# Substitutions in a minibinder against a phage QLRG family protein

The target is a phage QLRG family putative DNA packaging protein from Bacillota.

Target sequence: MILTLVEAKKYLKGDESDTSEDLDILSLITAAEEYLKNAGCKLPEGNELAKLAIKLLVVHWHENREPIGKADKLQYSLSNIILQLQFCYEEETII

Starting binder: SLPSEREVEEALRKLRNFLEEFARDEADKKIIREAEEAVEVLKKDPKYIHIVNAMENIIAFAKAQ

Backbone model:
């Protein structure tokens, strides 16, 4: 797991002692990692760019259950990050 | 010289804030300027070159909006 639950809760402005959403947040982290892996990304452990991509997806889905509004700006940001994660790191896991 | 751990953490926070606000169509000139400053901090250390490359493109796109 590239992004930890503790890290994700910190960025979602949640009270760390509040565990009511923990399973949902873990599911979003898992979904974000799978989304990026399916896009051909390499996700090295501790990599700050990989963490930024995961955080961006988790925040987006936590706030919005649907792809609504200005998806072009999110898509452009993700496309640039994904390009770096596809080609600029050694592959650790083939998926 | 290389940025300190605190400077890197603050730069990453500014970039995360920019990415989130830009995705919401809420990144104003101050948030964009802070992202530019963060990129300059990270440029000092080559291990962040891939963050710098991605962020320069995204910031340029945001400024063209």
């Amino acid at each position: 797991m590239i992004l930890t639950l503790v890290e994700a809760k910190k960025y979602l402005k949640g009270d760390e002692s509040d565990t009511s959403e923990d399973l949902d947040i873990l599911s979003l982290i898992t979904a974000a990692e799978e989304y990026l892996k399916n896009a051909g990304c390499k996700l090295p452990e501790g990599n700050e760019l990989a963490k930024l991509a995961i955080k961006l997806l988790v925040v987006h889905w936590h706030e919005n259950r649907e792809p609504i509004g200005k998806a072009d700006k999110l898509q452009y940001s993700l496309s640039n990050i994904i390009l770096q994660l596809q080609f600029c790191y050694e592959e650790e896991t083939i998926i | 010289s290389l940025p300190s751990e605190r400077e890197v953490e603050e730069a990453l926070r500014k970039l995360r804030n920019f990415l989130e606000e830009f995705a919401r169509d809420e990144a104003d000139k101050k948030i964009i300027r802070e992202a530019e400053e963060a990129v300059e901090v990270l440029k000092k250390d080559p291990k962040y070159i891939h963050i710098v490359n991605a962020m320069e493109n995204i910031i340029a796109f945001a400024k063209a909006q």

All structures here are modeled, and every effect on binding is an estimate that no experiment has tested.

## F22->D + N57->H

After F22->D + N57->H, the binder is predicted to show a large loss in affinity relative to the starting design. Originally, F22 lies against target K73 and N57 hydrogen-bonds to target N80. The mutant cannot be placed reliably on the target, and neither substitution can be blamed alone.

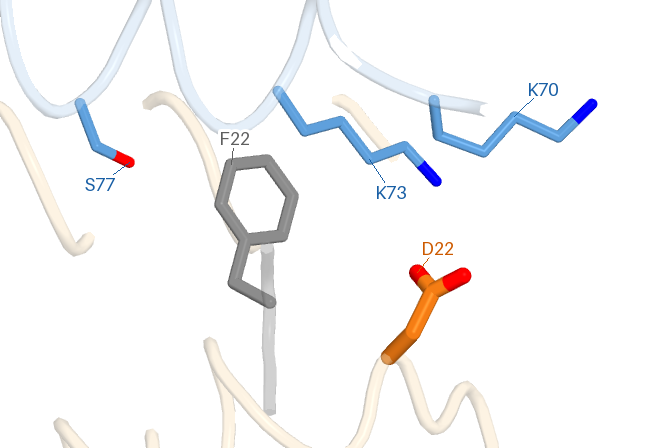
F22->D overlaid on the earlier pose, with the old side chain gray, the new one orange, and target K70, K73 and S77 blue. These views use one predicted model apiece and draw its polar contacts as dashes; the text follows the consensus of the predictions, so the two can differ.

## E20->I

Against the target, the E20->I mutant is predicted to perform better than the starting design, and it becomes the incumbent. Both side chains reach from helix 1 to target V59, and binder L19 now also touches target I81. Isoleucine probably suits a nonpolar neighbor like valine better than a carboxylate, which is costly to shield from water.

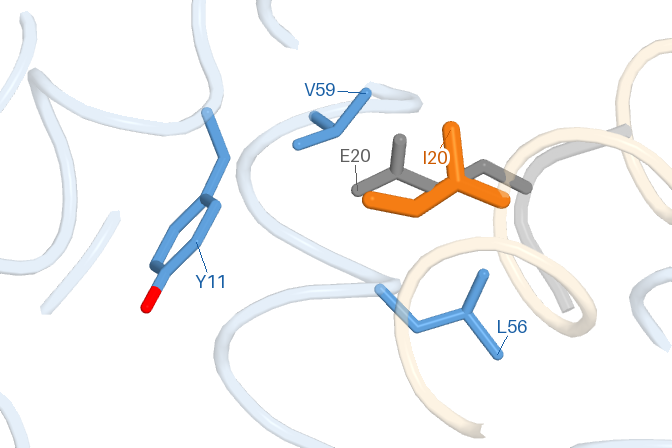
E20->I beside target Y11, L56 and V59.

## A54->Q

The binder bearing A54->Q is expected to stick far less well than the incumbent. A54, in helix 3, nestles against target N80 and I81, whereas the mutant has no dependable binding mode. Glutamine may be too bulky for that space.

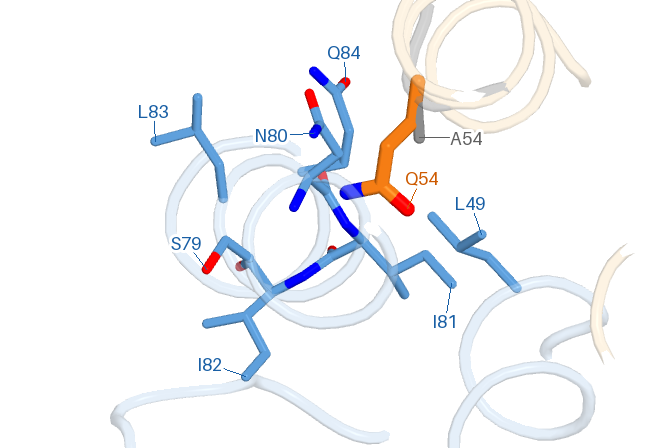
A54->Q on the earlier pose, near target L49, N80, I81 and Q84.

## D25->R

For D25->R, the model expects binding to fall sharply. Loop residue D25 rests against target K73 and forms a salt bridge with it. No convincing complex emerges with arginine, plausibly because it turns that attraction into repulsion between positive charges.

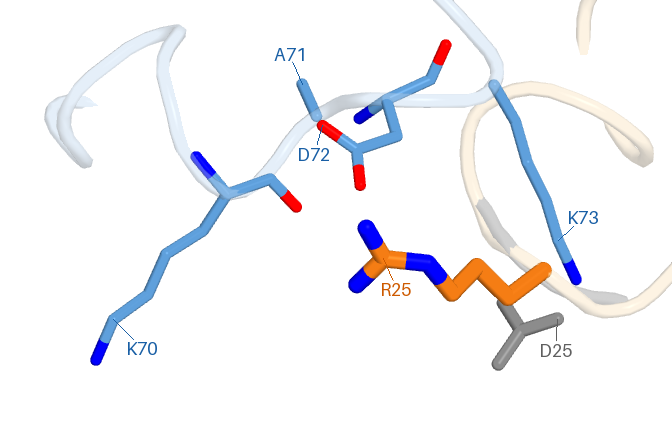
D25->R on the earlier pose, with target K70, D72 and K73.

## R16->V

If we introduce R16->V, the prediction is tighter binding, so this mutant takes over as incumbent. In helix 1, R16 touches target Y11, L52 and K55 and hydrogen-bonds to Y11, but its charge sits close to that of K55. Valine keeps the packing without the hydrogen bond, and binder I20 gains contact with target Y11. Relief of repulsion likely outweighs the lost bond.

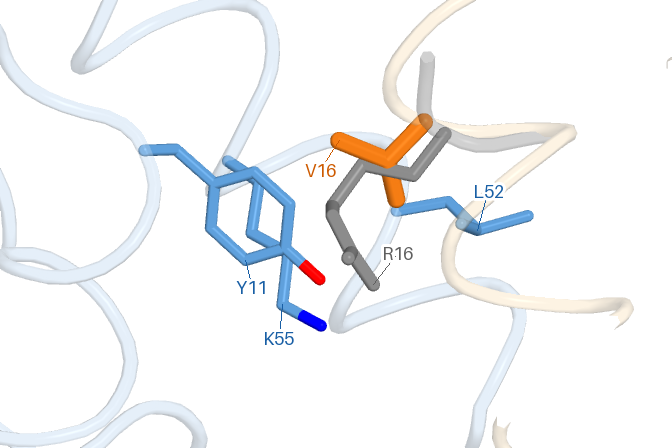
R16->V among target Y11, L52 and K55.

## I51->W

Introducing I51->W greatly decreases predicted affinity. I51, in helix 3, sits against target E48 and L49, and tryptophan extends to L52 as well. Binder N57 and F61 gain some packing, but L12 loses target E48 and V16 loses target K55. The large ring may be nudging helix 1 out of its seat.

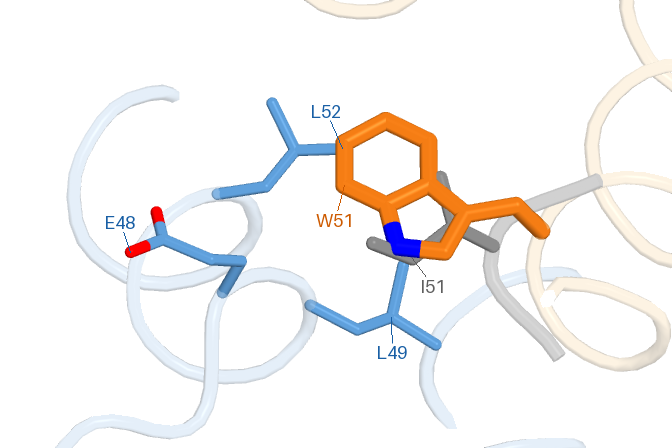
I51->W next to target E48, L49 and L52.

## D25->G + A54->I

After D25->G + A54->I, the binder shows a loss in computed affinity relative to the incumbent. Glycine gives up the salt bridge to target K73. I54 adds target L49 and Q84 to alanine's contacts, but binder H50 stops packing against Q84, N57 loses its hydrogen bond to target N80, and I58 leaves target I81. The missing charge, crowding along helix 3, or both could be responsible.

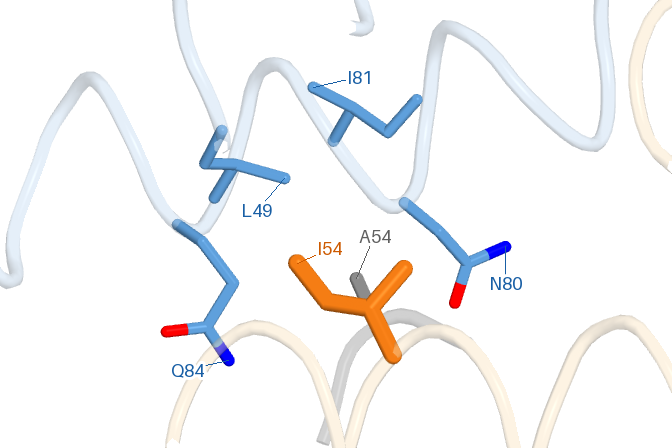
A54->I with target L49, N80, I81 and Q84.

## I58->L

The I58->L mutant performs worse than the incumbent in the prediction. Leucine keeps this helix 3 position against target S77 and N80 but trades I81 for Y76. Although binder M55 picks up I81, A54's contact and N57's hydrogen bond with N80 disappear, as does I20's contact with target Y11. Since these side chains are isomers, branching appears to matter.

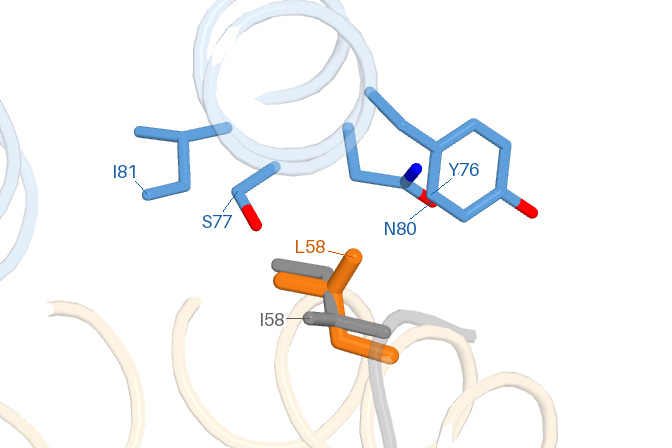
I58->L alongside target Y76, S77, N80 and I81.

## F22->D + H50->E

The binder bearing F22->D + H50->E is predicted to hold the target much more weakly than the incumbent does. F22 normally covers target K73, while H50 in helix 3 hydrogen-bonds to target Q84 and lies against Q84, C88 and Y89. The mutant has no trustworthy placement. Carboxylates may be poor replacements for these packed rings, though the two effects cannot be separated.

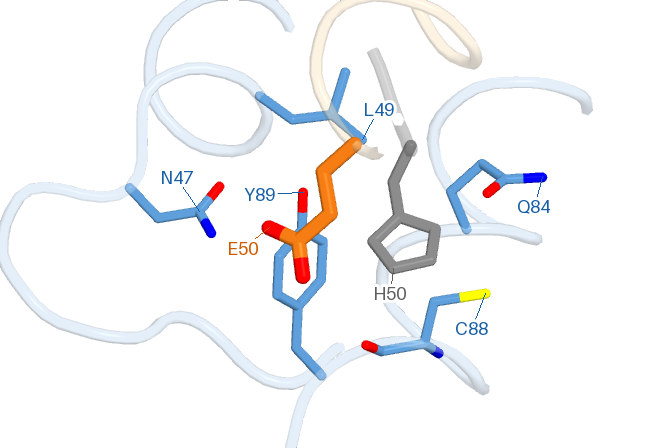
H50->E on the earlier pose, near target Q84, C88 and Y89.

## V16->K + F22->E

For V16->K + F22->E, binding is expected to drop steeply, and no well-defined complex forms in the model. Lysine would restore a positive charge where valine meets target Y11, L52 and K55, while glutamate removes the ring beside target K73. Either could contribute.

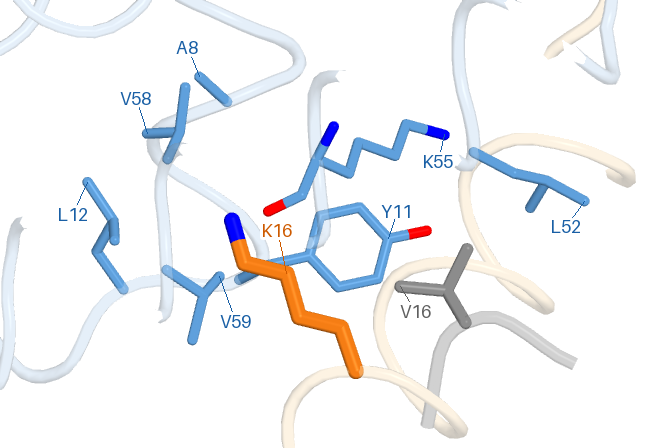
V16->K on the earlier pose, among target Y11, L52 and K55.

## R24->P

If we introduce R24->P, we should expect much looser binding. R24 forms a salt bridge with target E63, despite lying near the like-charged target K13, and the mutant's position on the target is uncertain. Proline cannot make that bridge and, lacking a backbone NH, may also distort the end of helix 1.

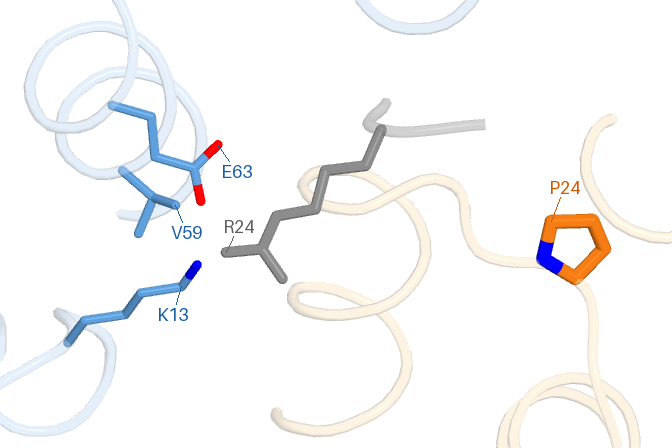
R24->P on the earlier pose, with target K13, V59 and E63.

## V16->M + D28->S

Introducing V16->M + D28->S increases predicted affinity, and both substitutions carry forward. Methionine retains valine's contacts with target Y11, L52 and K55 and also reaches L56. Binder loop position 28 makes no consistent contact before or after. The longer uncharged side chain is an appealing explanation, but neither substitution is tested alone.

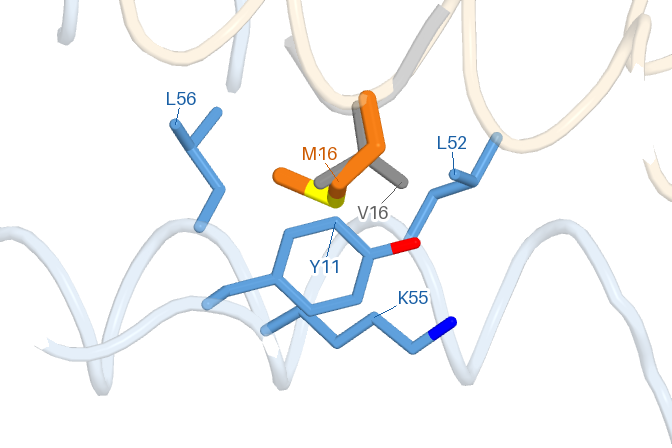
V16->M beside target Y11, L52, K55 and L56.

## R13->D

After R13->D, the binder shows a predicted gain in affinity and replaces the incumbent. In helix 1, R13 only grazes target Y11, whereas aspartate hydrogen-bonds to it and forms a salt bridge with target K10. The charge reversal seems to give a nearly idle position a complementary partner.

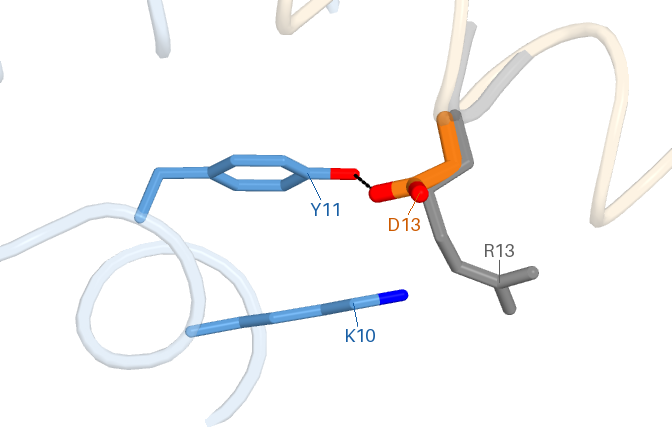
R13->D facing target K10 and Y11.

## I51->T

Against the target, the I51->T mutant is modeled as performing far worse than the incumbent. The binder shifts, and threonine meets target Y89 instead of E48 and L49. Binder L19 also loses target I81, and A54 loses target N80. Taken with the tryptophan result, this suggests that position 51 needs a medium-sized nonpolar side chain.

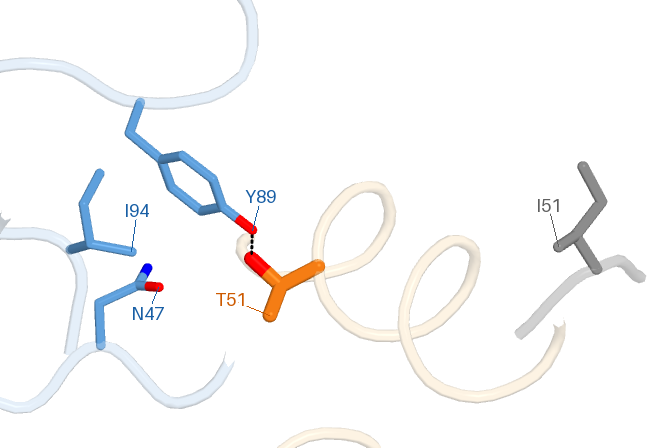
I51->T with the old binder overlaid on the new pose, near target N47, Y89 and I94.

## F22->M

The binder bearing F22->M is predicted to stick about as well as the incumbent, which keeps its place and its F22. Methionine preserves the packing against target K73, and binder F61 and Q65 gain contact there too. Nonpolar surface along the lysine's hydrocarbon stem may matter more than an aromatic ring.

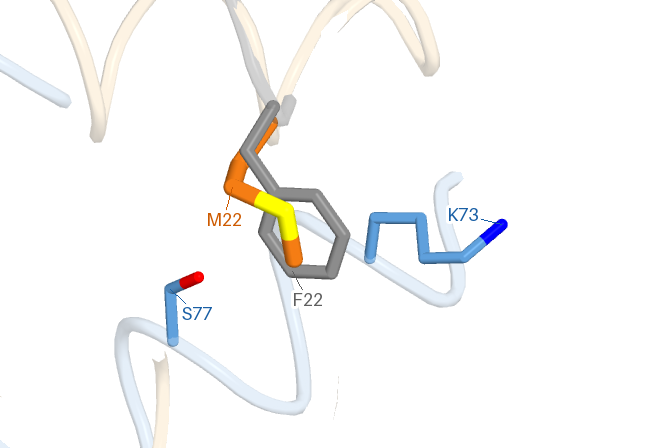
F22->M next to target K73 and S77.

## M16->L + N53->S

For M16->L + N53->S, the model expects binding to fall a long way. Leucine still touches target Y11, L52 and K55 but misses L56, and binder L19, I20 and A54 lose target I81, Y11 and N80, respectively. Position 53 in helix 3 merely brushes target Q84 either way. Valine also misses L56 and is tolerated, so the contacts do not fully explain a drop this large.

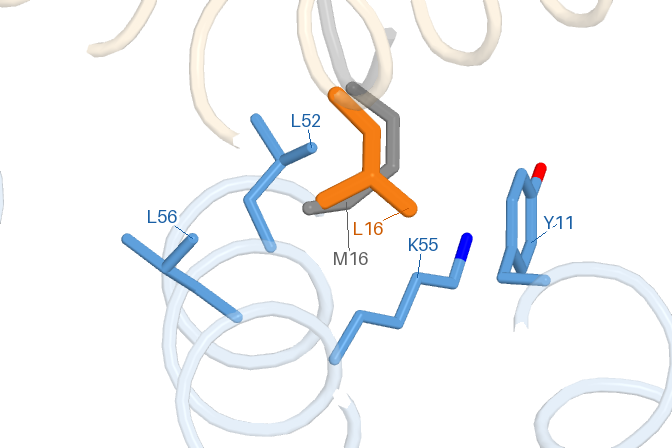
M16->L among target Y11, L52, K55 and L56.

## L12->M + I58->Y

If we introduce L12->M + I58->Y, the predicted result is far looser binding. In helix 1, M12 touches target E48 just as leucine does. Y58 adds target Y76 to isoleucine's contacts and hydrogen-bonds to the target backbone between Y76 and I81, while binder L19 and F22 gain packing. These gains do not explain the outcome, though so close an approach to a helical backbone could reflect crowding.

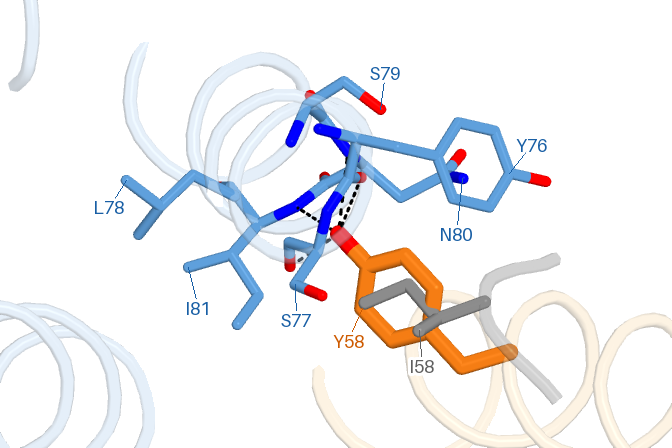
I58->Y along target Y76, S77, S79, N80 and I81.

## The best design and what the target wants

The best design carries R13->D + R16->M + E20->I + D28->S. Its interface is modeled with confidence, and it is predicted to bind far better than the start.

Final sequence: SLPSEREVEEALDKLMNFLIEFARDEASKKIIREAEEAVEVLKKDPKYIHIVNAMENIIAFAKAQ

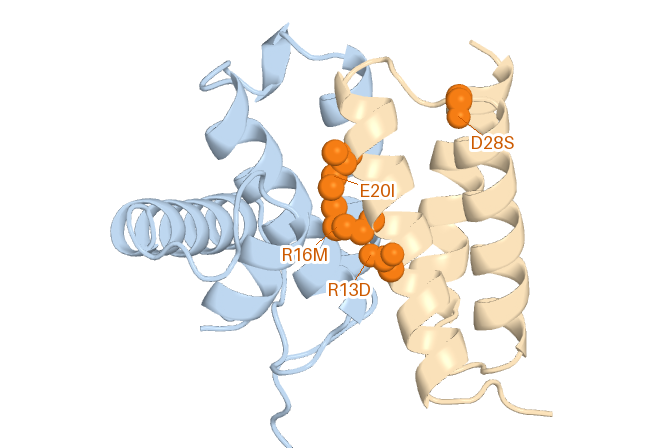
The final complex, with the target pale blue, the binder pale orange and side chains that differ from the start as orange spheres.

On binder helix 1, the predictions favor nonpolar side chains facing target Y11, L52, L56 and V59, as supplied by M16, L19 and I20. Phenylalanine or methionine serves at position 22, against target K73. Around this core they favor complementary charges, pairing binder D13, R24 and D25 with target K10, E63 and K73, respectively.

On helix 3, they favor a close fit: I51 against target E48 and L49, a small A54 against target N80 and I81, and a beta-branched I58 beside it. Binder H50 and N57 supply hydrogen bonds to target Q84 and N80.

The predictions disfavor positive charge at binder positions 13, 16 and 25, proline at 24, a much larger or a small polar residue at 51, and added bulk at 54. Acids at 22 also look risky, although they appear only alongside other substitutions.